Q: What is the target?

A: It is a KilA-N DNA-binding domain-containing protein from Bacteroidota, possibly just one domain of it.

Q: And the site?

A: It is mostly helical, with some strand and loop, and mixes hydrophobic patches with charged side chains.

Q: The target sequence is: MKGKIIQEKIFSIRGQQVILDKDLAELYQISLSQLHQQVQRNIKRFPKNFMFQLTAQEWNALKGGDQKLPFAFTEHGVAMLSSVLNSAPAIHMNRNIIRELVSSEFFKGCP

The starting design, a 79-residue minibinder, is: NKSKAASALLKFIFRNMDNRSRKKFAKRQKALLEALKEVEIREAAGNEREVREIEREFAELAEKLEKMIQRLEEEERRQ

Computed backbone of the complex, before any changes:
Amino acid sequence: MKGKIIQEKIFSIRGQQVILDKDLAELYQISLSQLHQQVQRNIKRFPKNFMFQLTAQEWNALKGGDQKLPFAFTEHGVAMLSSVLNSAPAIHMNRNIIRELVSSEFFKGCP
Amino acid sequence: NKSKAASALLKFIFRNMDNRSRKKFAKRQKALLEALKEVEIREAAGNEREVREIEREFAELAEKLEKMIQRLEEEERRQ
Repeated sequence: MKGKIIQEKIFSIRGQQVILDKDLAELYQISLSQLHQQVQRNIKRFPKNFMFQLTAQEWNALKGGDQKLPFAFTEHGVAMLSSVLNSAPAIHMNRNIIRELVSSEFFKGCP
Repeated sequence: NKSKAASALLKFIFRNMDNRSRKKFAKRQKALLEALKEVEIREAAGNEREVREIEREFAELAEKLEKMIQRLEEEERRQ
């Protein structure tokens, strides 16, 4: 998926920009169940300013209208998620994140 | 495709992060680096050339992360 598509998956909820658990699972190429399992194993690392579950009203406002209320991750929550996901697809994604982190694009952002 | 996803995730992570939070993130990524290296060495299945290439690449990533961390620490001290 291209960077355009991830921008469509960023929502503003409770005054914070977030990405939903299902979309993060897709980006990491893992199941939603695998993502939830690792978060639960590491739940102490996900305070409410990192991750929270949407209310039914919030989910309705996004026109979700279906089964389970998703979890939303802020920028700090997404950063922490990279450190707890340990399946092979997630590990390969984490290496790519590290390569991007050390690229000149982000070094230029740190004068 | 995976490179684009990694770039997009990183842009989201860094949108509103201050330098202290960026430093914490870089330190966490450096701490993960040895575990990631071990997985890739295992996947090389005893191929000595691949193992040497993996070790060299990860040493370069570690060096660059350390330089980034040092810059962020210097910027923090100037404030």

How should I read the results?

A: The structures are modelled, so every effect on binding is a prediction. Each variant is compared with the baseline, the best design so far. Replacements are always in the binder, and the residues they touch belong to the target.

Q: In the binder's first helix, L9 rests on the target's L27, Y28, M93 and I97, and F12 sits among I10, Q17, V18, I19, T74, E75 and V78. In the second, E40 forms a salt bridge with R95. Is L9K+F12Y+E40R predicted to be neutral?

A: No, it's very detrimental, and no reliable pose emerges. Lysine among hydrophobic groups, a crowded hydroxyl or arginine facing arginine could each contribute.

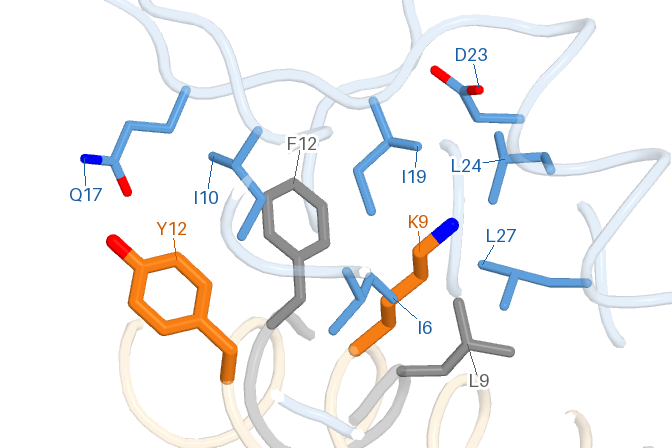
F12Y and L9K on the earlier pose near target I10, I19 and L27, with old side chains gray, new ones orange and target residues blue. Each close-up shows one of several predicted models, with close polar atoms joined by dashes; a bond that most other predictions lack is treated as absent in the text.

Q: K4 has no lasting target contact. In what direction, if any, would K4R move predicted binding?

A: It stays about level. Arginine keeps the charge and only grazes the target's M1 and G3.

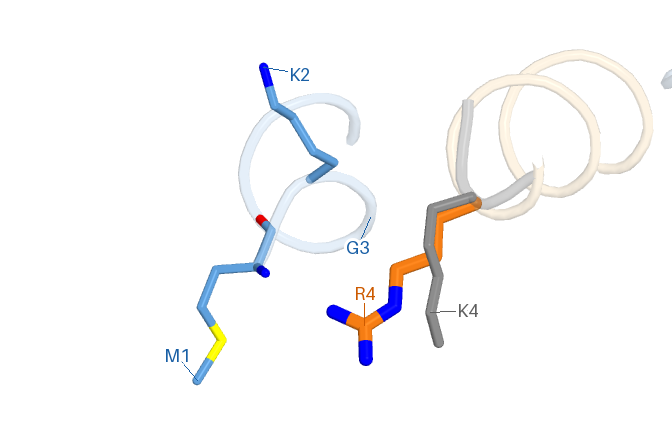
K4R beside target M1, K2 and G3.

Q: F12 occupies the pocket around I10, I19 and V78. Is modelled binding gained or reduced with F12E?

A: Greatly reduced, with no dependable pose. Burying a carboxylate among hydrophobic groups, near the target's E75, is probably costly.

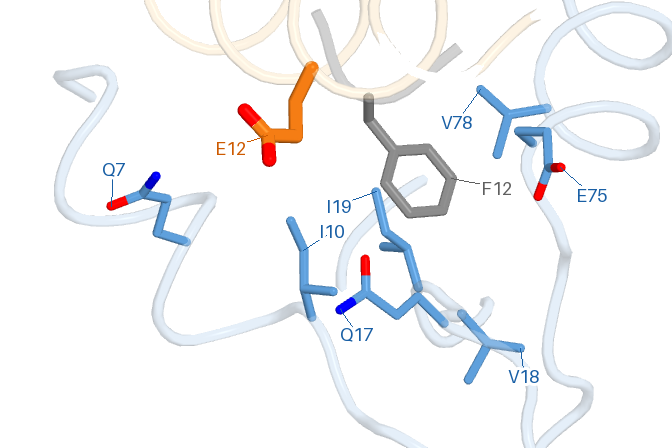
F12E on the earlier pose, with target I10, I19, E75 and V78.

Q: Does F12Y alone, in that same pocket, impair predicted binding?

A: Yes, severely. Tyrosine hydrogen-bonds to the backbone of Q17 and E75, but the pose shifts, and the binder's A6 and S7 lose their contacts. The pocket seems unable to take the hydroxyl without displacing the helix.

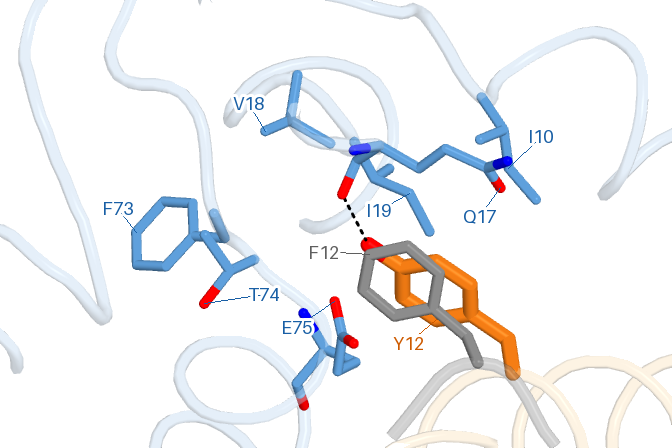
F12Y among target I10, Q17, I19 and E75.

Q: M17, in a loop, touches E75 and H76, while F25 in the second helix covers A79 and L101. Is M17N+F25I expected to bind more tightly than the baseline?

A: No, far less tightly. Asparagine holds no contact, and isoleucine meets H76 instead of its former partners. Both smaller side chains may leave gaps.

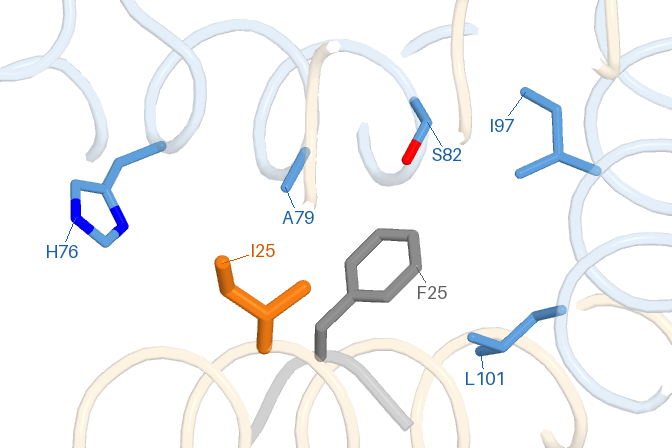
F25I with target H76, A79 and L101.

Q: L33 leans on I98. Is L33R a neutral change in the predictions?

A: No, it's strongly detrimental. Arginine finds no stable partner. A charge may suit this hydrophobic spot poorly, though one lost contact hardly explains so large a drop.

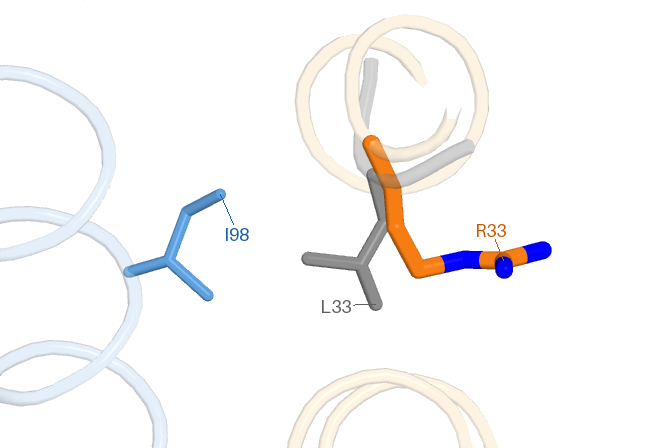
L33R near target I98.

Q: Next to F12's pocket, I13 contacts V78 and A79. In the third helix, L61 contacts I98 and R99. Which way, if any, would F12L+I13N+L61D move computed binding?

A: Steeply downward, leaving no credible pose. Losing the ring and making two hydrophobic positions polar probably undermines packing, but their shares can't be separated.

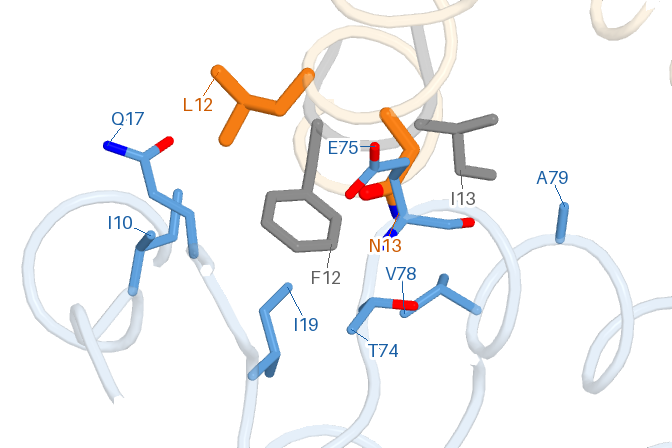
F12L and I13N on the earlier pose, with target I10, V78 and A79.

Q: L9 lies against L27, Y28, M93 and I97. Is predicted binding gained or reduced with L9T?

A: Sharply reduced. Threonine only brushes I6 and L27, and is likely too short and polar to fill this patch.

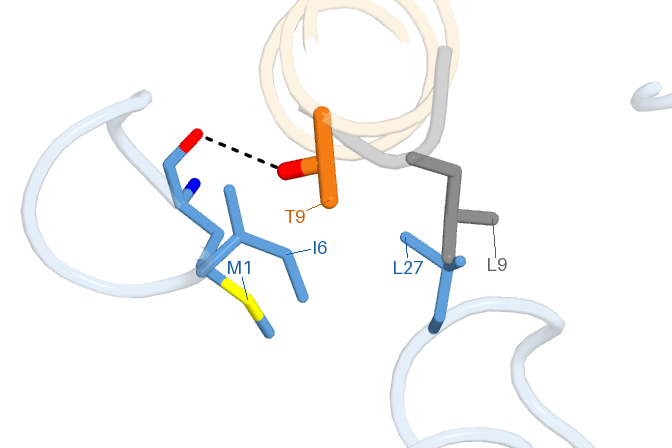
L9T near target I6 and L27, with the old binder laid onto the new pose.

Q: N19 has no steady partner, and M68 in the third helix touches L101 and F107. Does N19I+M68L impair modelled binding?

A: No, it improves it, and both replacements enter the baseline. Isoleucine stays clear of the target, while leucine meets L101 and E105. Leucine may fit more snugly, but the contacts don't explain the gain.

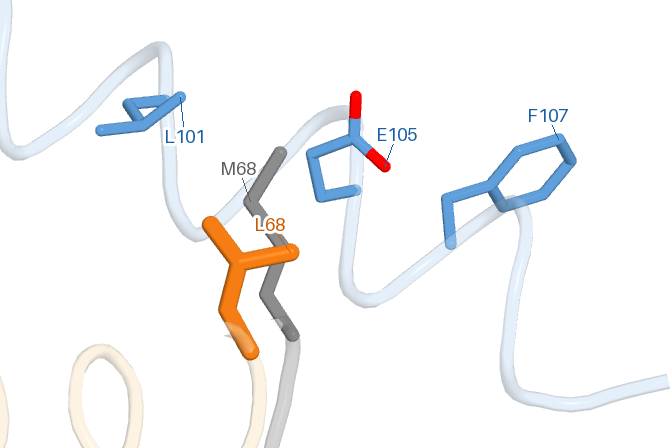
M68L with target L101, E105 and F107.

Q: L32 rests on S83, and L68 on L101 and E105. Is L32Y+L68A predicted to bind more tightly than this baseline?

A: No, less tightly. Tyrosine hydrogen-bonds to N94 and the L85 backbone, but alanine scarcely reaches F107, and the binder's L36 and E43 lose contact with N94 and H92, respectively. Lost packing may outweigh the new bonds.

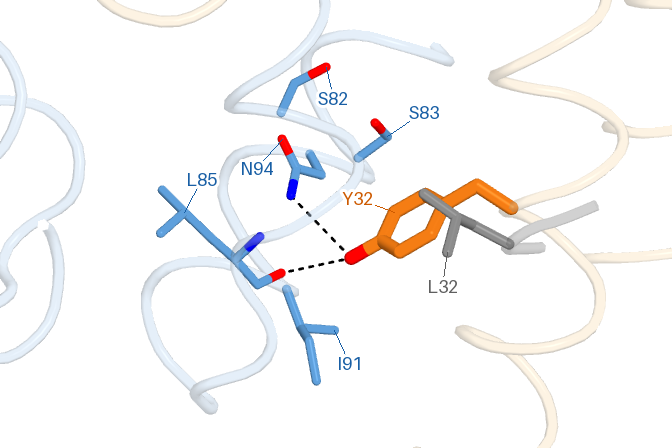
L32Y with target S83, L85 and N94.

Q: V39 touches I91. Is V39I neutral as far as predicted binding goes?

A: Yes, roughly neutral. Isoleucine keeps that contact, and its extra carbon apparently adds little.

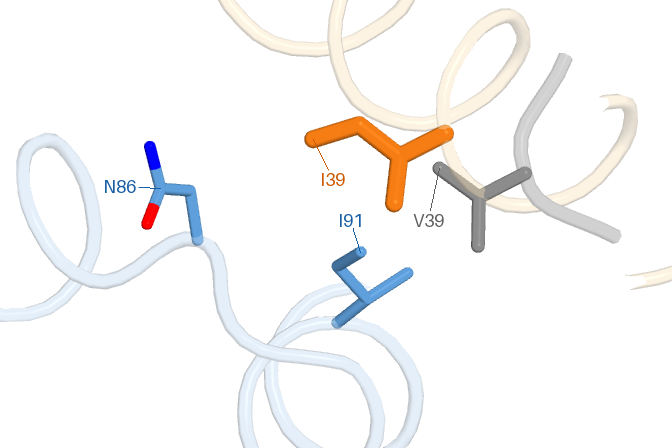
V39I beside target N86 and I91.

Q: R15 lies along Q17 and forms a salt bridge with E75. Where would R15K move computed binding?

A: It stays about where it is. Lysine gives up the bridge and hydrogen-bonds to Q17, perhaps an even trade.

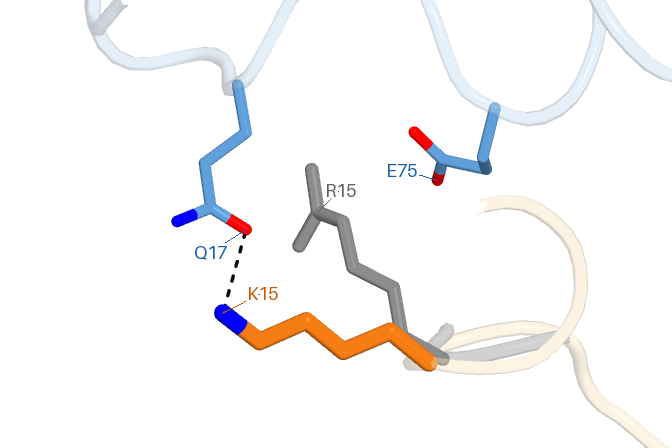
R15K with target Q17 and E75.

Q: K4 lacks a steady partner, F12 fills its pocket, and L65 contacts L101 and V102. Is modelled binding gained or reduced with K4M+F12L+L65M?

A: Much reduced. M4 stays free and M65 adds I98 to its partners, but L12 retains only I10. The underfilled pocket is the likeliest cause, though it isn't tested alone.

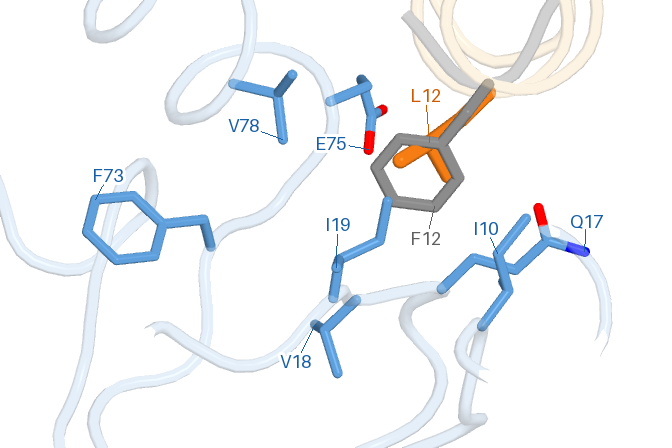
F12L among target I10, I19 and V78.

Q: F12 sits in that pocket, M17 touches H76, and R71 touches G109 and hydrogen-bonds to the E105 backbone. Does F12R+M17Y+R71H impair predicted binding?

A: Yes, heavily, and the pose becomes uncertain. A charge in the pocket is a plausible cause, though the other replacements may contribute.

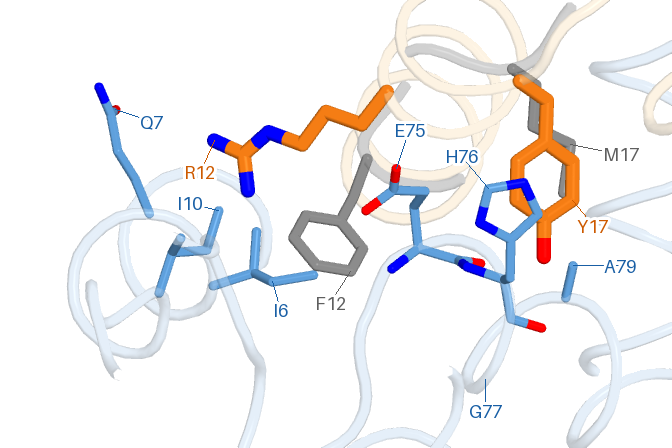
F12R and M17Y on the earlier pose, with target I10, E75 and H76.

Q: F14 contacts L101. Is the F14W variant expected to bind more tightly than the baseline?

A: Yes, more tightly, and it becomes the baseline. Tryptophan spans L101 and F106, so the larger ring probably covers more hydrophobic surface.

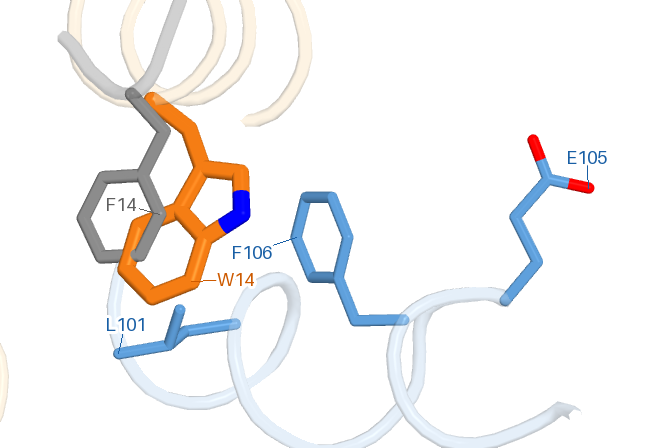
F14W with target L101, E105 and F106.

Q: L10 touches I97, E100, L101 and F106, and K64 touches V102. Is L10K+K64R neutral in the predictions?

A: Yes, about neutral. Arginine still meets V102. Lysine keeps E100 and L101 and hydrogen-bonds to S104, which may offset its lost packing.

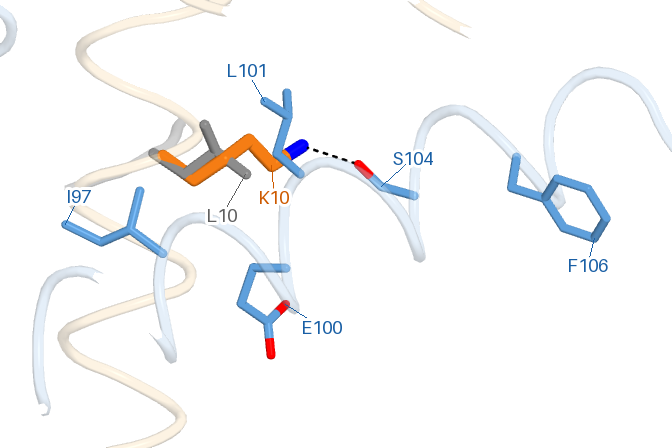
L10K with target E100, L101 and S104.

Q: R22 skims P111, and F25 covers A79 and L101. In what direction, if any, would R22L+F25L move modelled binding?

A: Far downward. L22 reaches F107, but L25 keeps only L101, and the binder's Q29 loses its hydrogen bond to S82. That bond also disappears with M17N+F25I, suggesting that the ring helps seat this helix.

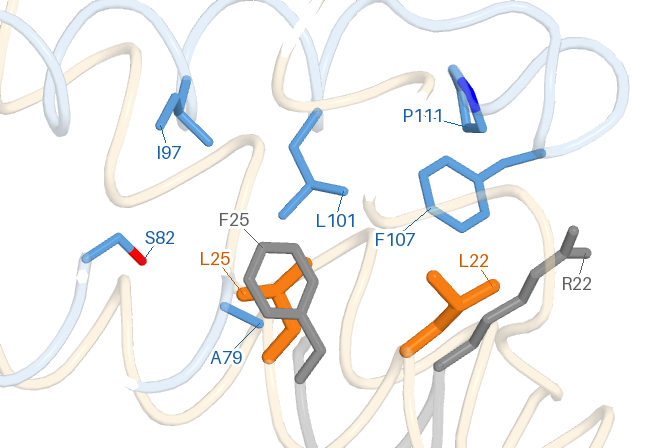
F25L and R22L with target A79, L101 and F107.

Q: K4 grazes G3, L32 now just brushes S82 and N94, and E43 hydrogen-bonds to H92. Is predicted binding gained or reduced with K4R+L32E+E43K?

A: Neither; it's essentially unchanged. R4 still grazes G3, E32 hydrogen-bonds to S83, and K43 lets go of H92. These polar contacts may be minor, or may cancel out.

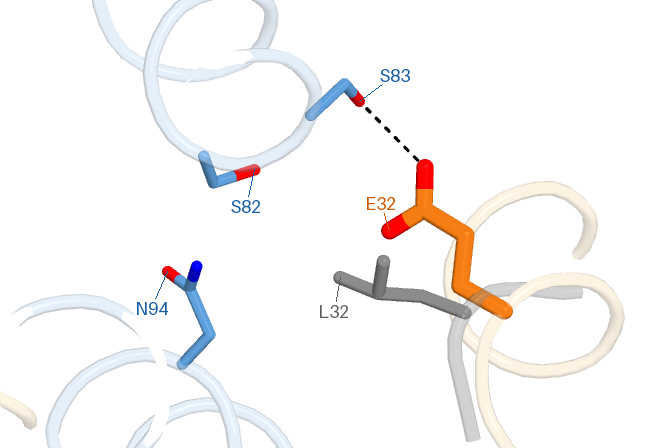
L32E with target S82, S83 and N94.

Q: K2 lightly touches the target's Q29, M93 and N96, A8 contacts I6, and L36 contacts I91 and N94. Does K2L+A8G+L36M impair computed binding?

A: No, it improves it, and all are kept. Leucine settles on H92, M93 and N96, glycine hardly touches I6, and methionine extends to R95 and I98. Broader packing probably helps, although no single replacement can be credited.

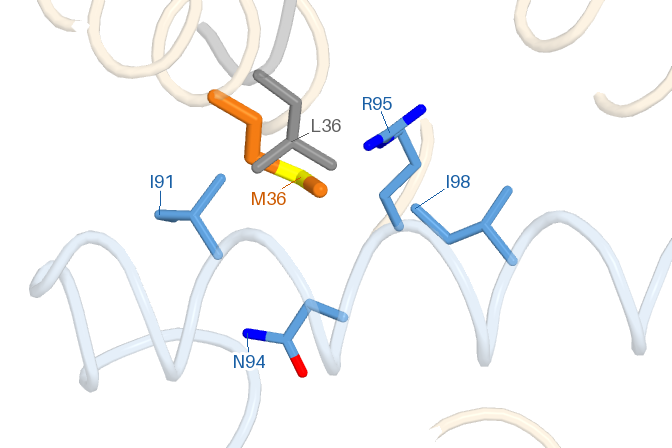
L36M with target I91, N94, R95 and I98.

Q: Which design is best overall?

A: That last variant, which carries K2L+A8G+F14W+N19I+L36M+M68L. It has a confidently modelled interface and is predicted to bind far better than the start.

Its sequence is: NLSKAASGLLKFIWRNMDIRSRKKFAKRQKALLEAMKEVEIREAAGNEREVREIEREFAELAEKLEKLIQRLEEEERRQ

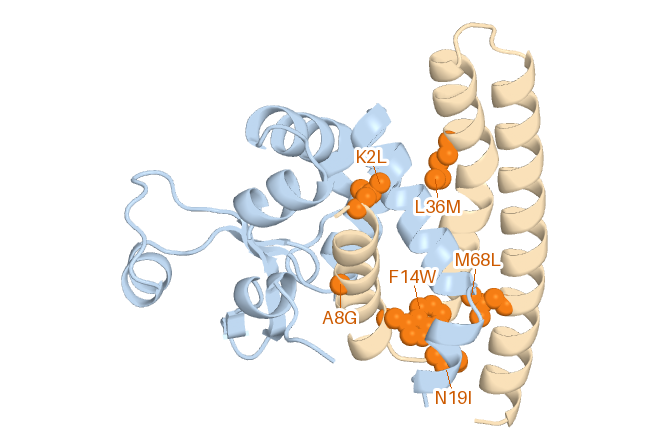
The final complex, with the target pale blue, the binder pale orange and side chains that differ from the start as orange spheres.

Q: What does this target want from a binder?

A: The predictions favor well-fitted hydrophobic side chains. On the first helix, that means phenylalanine at 12 in the target's I10, I19 and V78 pocket, leucine at 9 against L27, Y28, M93 and I97, and tryptophan at 14 over L101 and F106. With less certainty, since they change only in combinations, they favor phenylalanine at 25, methionine at 36 and leucine at 2 and 68.

There appears to be more freedom at binder positions 4, 10, 15, 39, 43 and 64. The changes to avoid are a charge or hydroxyl at 12, a short polar residue at 9, arginine at 33 and, probably, smaller side chains at 12 and 25. New hydrogen bonds are not predicted to make up for a disturbed fit in the hydrophobic pocket.